# A nanobody on the strands of a DUF1987 domain

A phenylalanine lay in the middle of this site, on a face of beta strands where isoleucines mingled with charged side chains. The target was a DUF1987 domain-containing protein from a Bacteroidales bacterium, and the binder was a nanobody. All structures and outcomes here came from models, and none was checked by experiment.

Target sequence: MNNLFVDATSITPRVEFSKHENIFRIEGKSLPEDVKNFYLPLIQWFDQYKLDPNPTTNLFIDLEYFNTSSSKMILIILNKIRDIQKNGYQVLVIWSYPPHDVEIEESGEEFAELLNIPFQFISKS

Starting nanobody: QVQLVETGGGLVQPGGSLRLSCTASGFSFSNEIATWYRQAPGKQRELVAVINSDGDETNYTDSVRGRFTISRDNTKNMVYLQMNSLKPEDTAVYYCNVHSSSSWGQGTQVTVSS

Backbone model:
Amino acid sequence: MNNLFVDATSITPRVEFSKHENIFRIEGKSLPEDVKNFYLPLIQWFDQYKLDPNPTTNLFIDLEYFNTSSSKMILIILNKIRDIQKNGYQVLVIWSYPPHDVEIEESGEEFAELLNIPFQFISKS
Amino acid sequence: QVQLVETGGGLVQPGGSLRLSCTASGFSFSNEIATWYRQAPGKQRELVAVINSDGDETNYTDSVRGRFTISRDNTKNMVYLQMNSLKPEDTAVYYCNVHSSSSWGQGTQVTVSS
Repeated sequence: MNNLFVDATSITPRVEFSKHENIFRIEGKSLPEDVKNFYLPLIQWFDQYKLDPNPTTNLFIDLEYFNTSSSKMILIILNKIRDIQKNGYQVLVIWSYPPHDVEIEESGEEFAELLNIPFQFISKS
Repeated sequence: QVQLVETGGGLVQPGGSLRLSCTASGFSFSNEIATWYRQAPGKQRELVAVINSDGDETNYTDSVRGRFTISRDNTKNMVYLQMNSLKPEDTAVYYCNVHSSSSWGQGTQVTVSS
């Protein structure tokens, strides 16, 4: 399964998904002009990955900011993580947030409660 | 260029302790979330512990919780892993990493054997 790597821009996050290295990271800012085009490859990657996932998957979400349309796409990805857990594999979402932005932390807490999958919350500093 | 160096591994009996160290050259840890991973032969690399940039929040994988402690000293540009109550299942090469980097060090071998 090929790796997915996307360089960050001022309005789109850095993405690094590697099954072989067991690395799953999304970090930066998410304000894409076309949210579906940016996130579709990420969603498709996890649709393939979840068919034969690693025994343990740790997804790092380290976003300084994301808009409402990005929030919906992030939830779709997190549903793929829940599908992996429901199939008997271990999952963890590591949700990092800026220390002065309670809305980012609260969004992660809402996702954790909605999906009932394990989260670890870490203030960036 | 970024270089990560892990030290402190060795051979130890079950129930023993080791303290791993990680240092970096070419950048400062002080703005980074730091992690420890481990990889046993023939197994995938797995997350062990996470620490935020100030060192005041930590998290651990369930298999090491209560036995391992991650810490940092930003004045020395160092990250540590104190490993207590070691088990044969902890045998692996241990790697440190920073959240924004795809660079890996050579790792340090920990072997727990009776």

Numbering ran sequentially along each chain, without an antibody scheme. The phenylalanine, target F60, met the nanobody's T35, L47 and H99. CDR2 lay along the target's C-terminal stretch, Q120 to S125, while CDR3 sat by target R25. Each trial mutated the best nanobody so far, called the parent, and was compared with it.

## The three CDR loops

Trial 1 made H99->W + S100->H in CDR3. H99 had rested against target R25, F60 and D62, hydrogen bonding to D62, while S100 only grazed target E27. The pair was predicted to impair binding severely. No reliable complex emerged; two larger neighbouring side chains may have crowded the site.

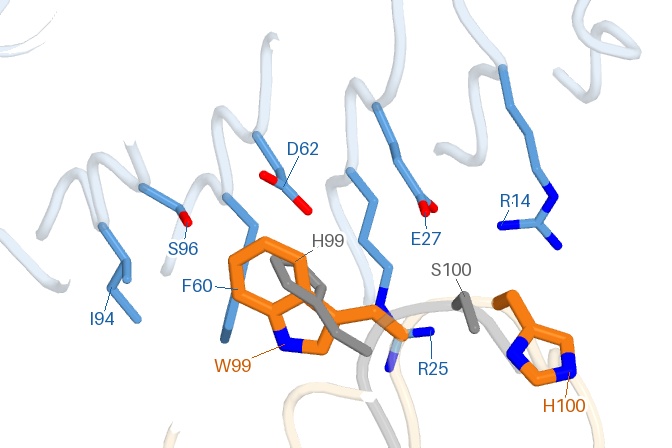
H99->W + S100->H near target R25, E27, F60 and D62, with old side chains gray, new ones orange and target residues blue. Throughout, dashed lines are the polar contacts of just the one model drawn; the text goes by what most predictions agree on, which may be fewer bonds.

Trial 2 tried I33->V in CDR1, where the isoleucine brushed target S96, I122 and K124. The predicted effect was strongly negative. The variant could not be placed with confidence, and such light contacts did not explain why removing one carbon mattered so much.

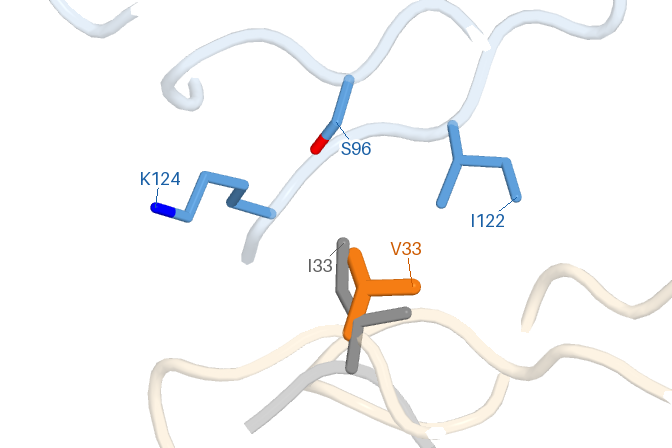
I33->V beside target S96, I122 and K124.

In trial 3, N52->H + N59->T altered CDR2. N52 had touched target I122 and hydrogen bonded to the S123 backbone, and N59 had leaned on target Q120. This was expected to hurt badly. The binding position became uncertain, perhaps because a rigid ring or a shorter, branched side chain fitted the strand poorly.

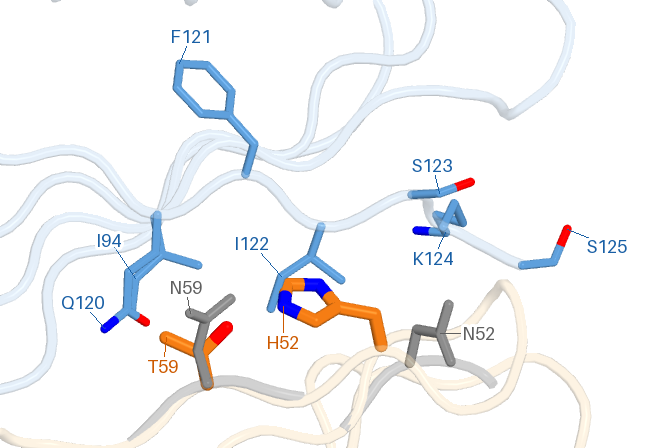
N52->H + N59->T, overlaid on the parent's pose, along target Q120 to S125.

Trial 4 combined D54->Y + S102->W. D54 had lain against target S125, and S102 had skimmed target R14 and E16. The combination was predicted to be harmful. It gave no dependable pose, so neither aromatic ring could be singled out.

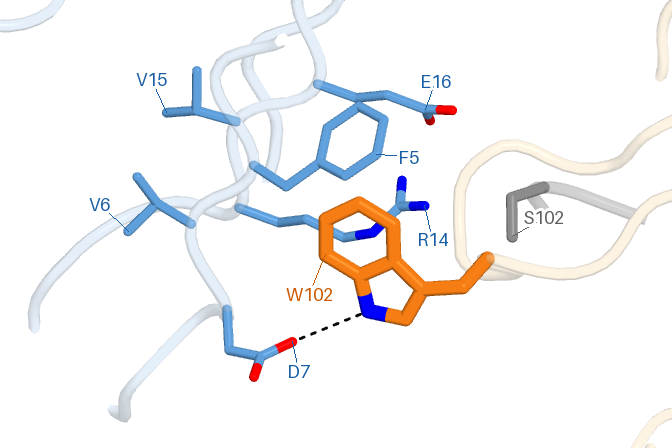
S102->W near target F5, R14 and E16.

## The C-terminal strand and the central phenylalanine

Trial 5 introduced E57->H, replacing a glutamate that touched target S123 and hydrogen bonded to its backbone. It was predicted to be tolerated, with essentially no change. Histidine kept the backbone bond and lay against target I122, suggesting that a negative charge was dispensable here. The parent retained E57.

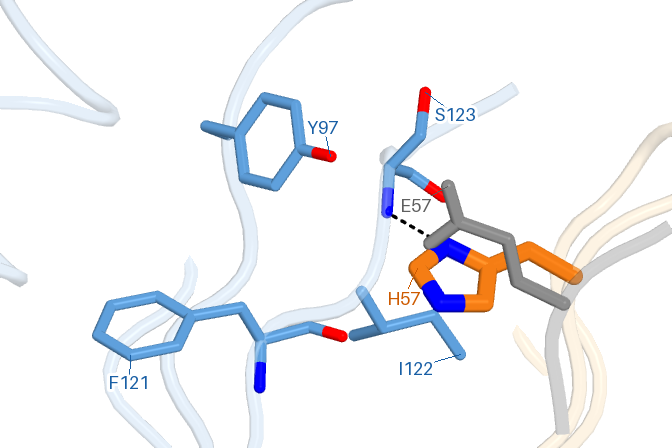
E57->H beside target F121, I122 and S123.

Trial 6 made H99->L alone, at the histidine that contacted target R25, F60 and D62. It was predicted to improve binding and became the parent. Leucine gave up the hydrogen bond to D62 but still touched D62 and F60, and its backbone bonded to target R14 and R25. The nanobody's V50 also reached F60. A nonpolar side chain probably suited the phenyl ring better and let the loop settle.

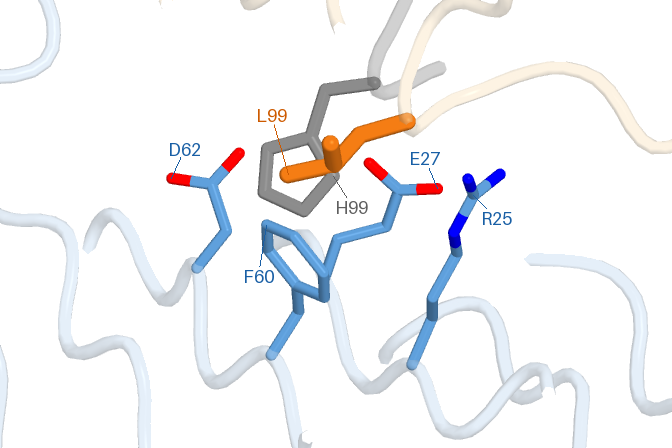
H99->L among target R25, E27, F60 and D62.

Trial 7 paired S53->D + E57->D. S53 had hydrogen bonded to the backbone of target K124, while E57 touched target I122 and bonded to the S123 backbone. The predicted effect was positive, and both mutations were carried forward. D53 lay against K124 and bonded to the backbone of target S125. D57 kept the glutamate's contacts and added a bond to the S123 side chain. The nanobody's N52 and D54 gained bonds to S123 and S125 respectively. Short acceptors seemed to suit these serines, though the credit could not be divided.

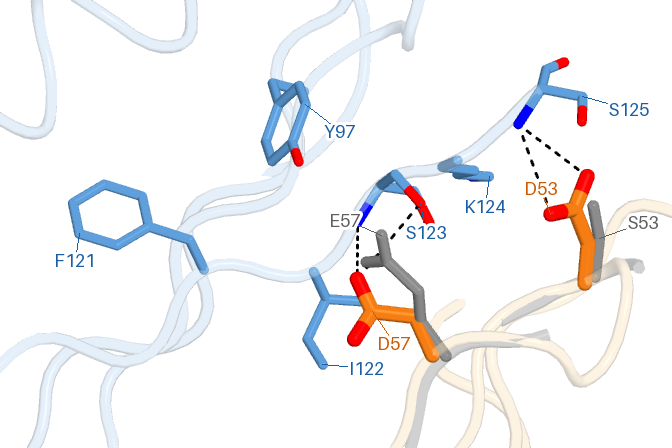
S53->D + E57->D along target I122, S123, K124 and S125.

## CDR1 and the loops beside it

Trial 8 applied F29->I + E32->D to CDR1 residues with no lasting target contact. The pair was predicted to be advantageous and joined the parent. The contacts did not explain this: I29 stayed clear of the target, D32 approached the like charges of target E27 and D62, and S101 lost its backbone bond to target R25. A change in loop shape was one possibility.

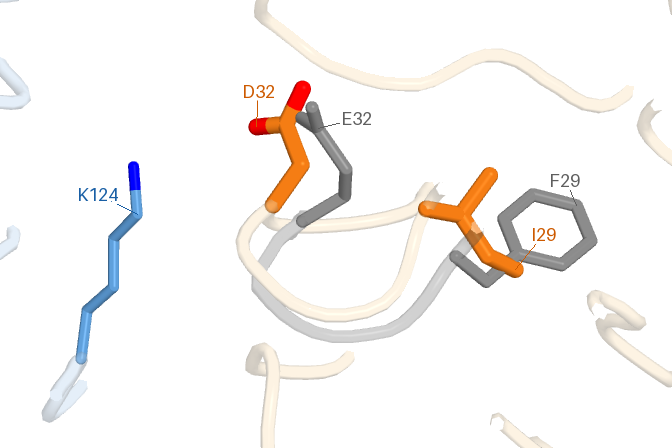
F29->I + E32->D, with target K124.

Trial 9 tested S100->A, at a serine whose backbone now hydrogen bonded to target E27. The mutation was predicted to be very damaging. No trustworthy pose remained. Alanine could have made the same backbone bond, so the hydroxyl may instead have helped shape CDR3.

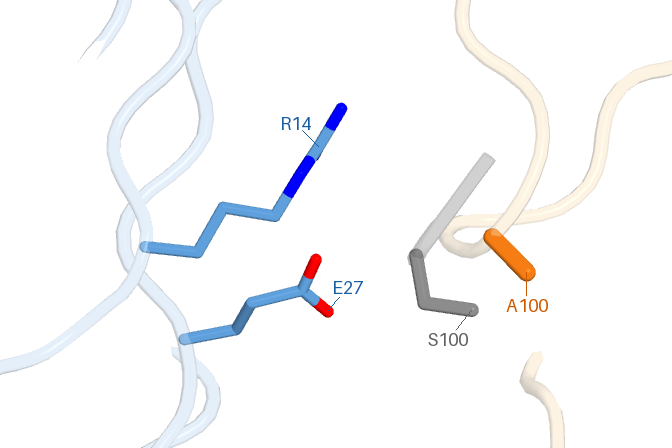
S100->A near target R14 and E27.

In trial 10, N52->S shortened a residue that hydrogen bonded to both the backbone and side chain of target S123. It was expected to hurt binding. Serine barely reached target I122 and S123, and a new salt bridge from the nanobody's D32 to target K124 did not compensate. Asparagine's length and amide probably matched this spot.

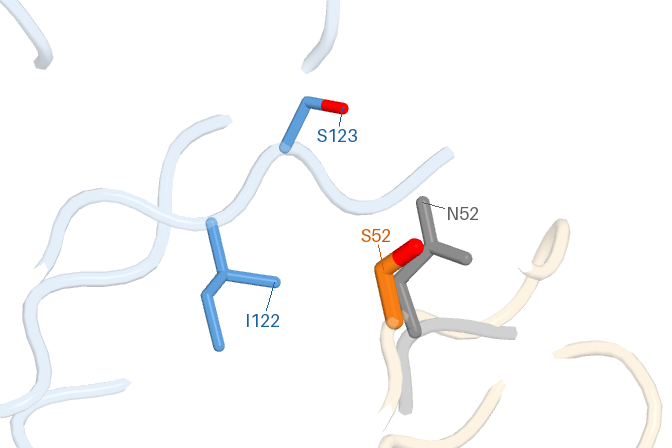
N52->S beside target I122 and S123.

Trial 11 made I33->D + S102->W. I33 had rested on target K124, and S102 lay at the fringe of target R14 and E16. The pair was predicted to impair binding greatly. The model found no convincing arrangement, even with an acid placed near the lysine. Both positions had featured in earlier setbacks, so either mutation could have been responsible.

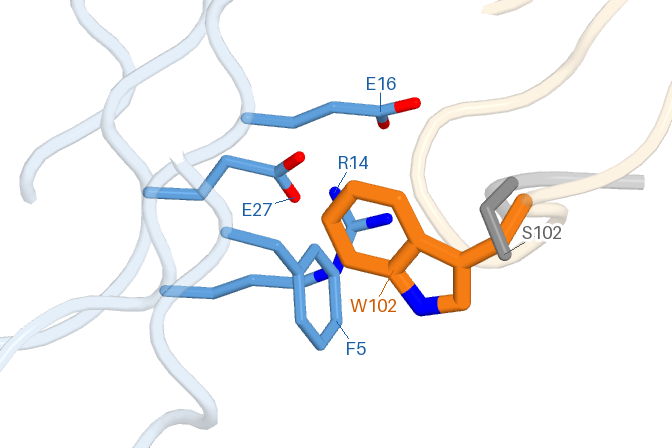
S102->W, overlaid on the parent's pose, near target F5, R14, E16 and E27.

Trial 12 tried D32->E + S102->T. D32 had sat near target E27 and D62, and S102 had only grazed target R14 and E16. The predicted effect was sharply negative. E32 made no lasting contact, T102 touched target F5, and the nanobody traded S100's backbone bond to target E27 for one from S101 to target R25. Separating like charges was evidently not enough, and the contacts left the size of the loss unexplained.

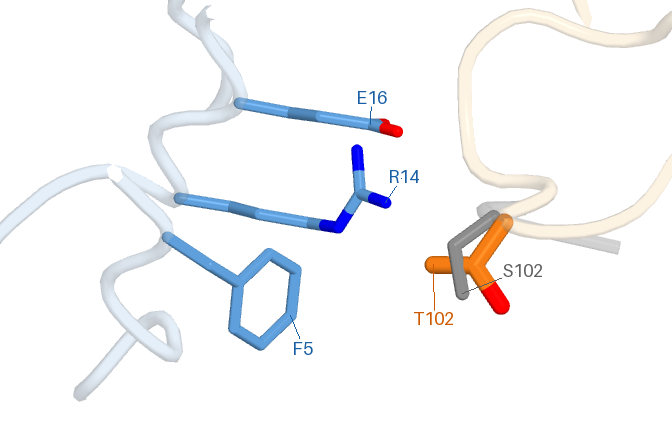
S102->T near target F5, R14 and E16.

## Between the phenylalanine and the charged rim

Trial 13 made L99->Q. The leucine had nestled against target R25, F60 and D62, with backbone bonds to target R14 and R25. The mutation was predicted to be harmful. Glutamine still touched F60 and hydrogen bonded to target E27, D62 and K124, but the bond to R14 disappeared and the nanobody shifted. Its T35 left F60, and its Y37 left target I23. The new polar bonds apparently came at the expense of a better overall fit.

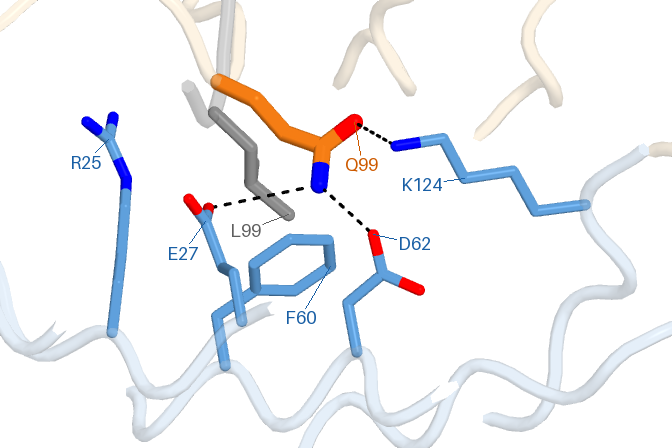
L99->Q among target R25, E27, F60, D62 and K124.

Trial 14 combined I33->Y + D53->G. Both old residues had touched target K124, and D53 also hydrogen bonded to target S125. This was expected to hurt considerably. The complex could not be modelled confidently; added bulk at 33 or the loss of the side chain at 53 might have unsettled this edge.

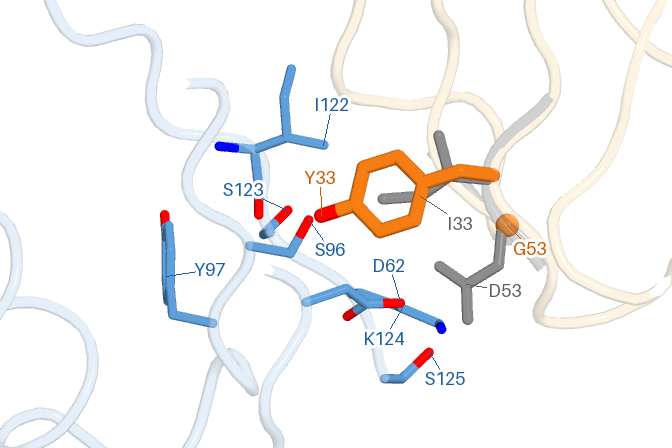
I33->Y + D53->G, overlaid on the parent's pose, near target S96, I122, K124 and S125.

Trial 15 introduced S101->Q, where serine brushed target R14, E16 and R25. It was predicted to be harmless, with no real gain, and was not kept. Glutamine stayed just as peripheral, which probably explained the tolerance. The nanobody's S102 gained a hydrogen bond to R14, while S100 lost its backbone bond to target E27.

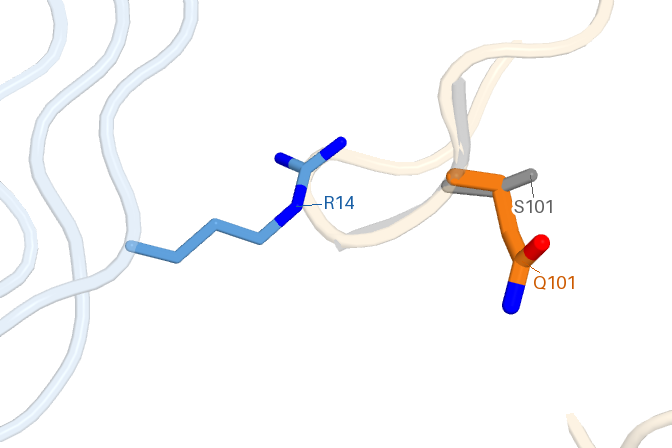
S101->Q beside target R14.

Trial 16 made L99->F + S102->R, replacing the leucine against target R25, F60 and D62 and the serine skirting target R14 and E16. The pair was predicted to impair binding. F99 kept those side-chain contacts and reached target E27. R102 touched target F5 and formed a salt bridge with target D7, but sat near the positive R14. Backbone bonds from nanobody positions 98 and 99 to R25, and from 100 to E27, were lost, suggesting that the larger side chains displaced CDR3.

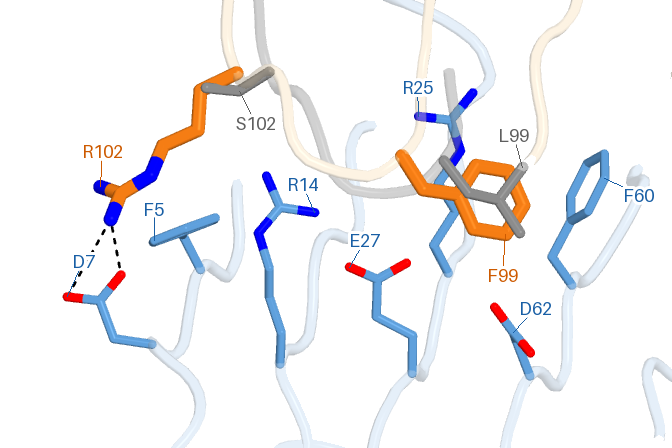
L99->F + S102->R near target F5, D7, R14, R25, F60 and D62.

## The whole interface

The best design came from trial 8 and carried F29->I + E32->D + S53->D + E57->D + H99->L. It was predicted to bind far better than the starting nanobody, although its modelled interface was only moderately confident.

Final nanobody: QVQLVETGGGLVQPGGSLRLSCTASGFSISNDIATWYRQAPGKQRELVAVINDDGDDTNYTDSVRGRFTISRDNTKNMVYLQMNSLKPEDTAVYYCNVLSSSSWGQGTQVTVSS

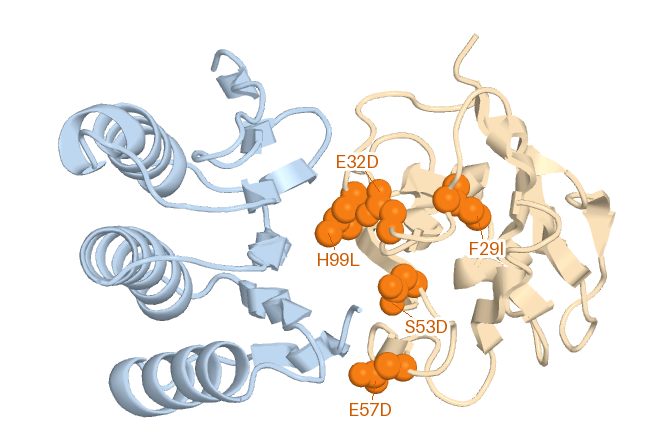
The final complex, with the target pale blue, the nanobody pale orange and side chains that differ from the start as orange spheres.

The predictions favored a medium-sized nonpolar side chain over target F60: leucine at nanobody position 99 outperformed histidine and glutamine. T35, L47 and V50 also surrounded that ring, Y37 and W104 covered target I23, and Q44 and R45 bonded to target N54 and N22, though none of these was varied. Around the centre, the backbone of nanobody residues 98 to 100 bonded to target R14, R25 and E27.

Along target I122 to S125, the predictions favored short hydrogen-bonding side chains: asparagine at nanobody position 52, and aspartates at 53, 54 and 57. They also favored keeping I33 and S100, where even conservative mutations were costly, and the I29 and D32 pair, for reasons that remained unclear.

The changes to avoid were shortening N52 and seeking extra polar bonds at 99. Added aromatic bulk and replacements of S102 also fared poorly, although these were only ever tried alongside another mutation.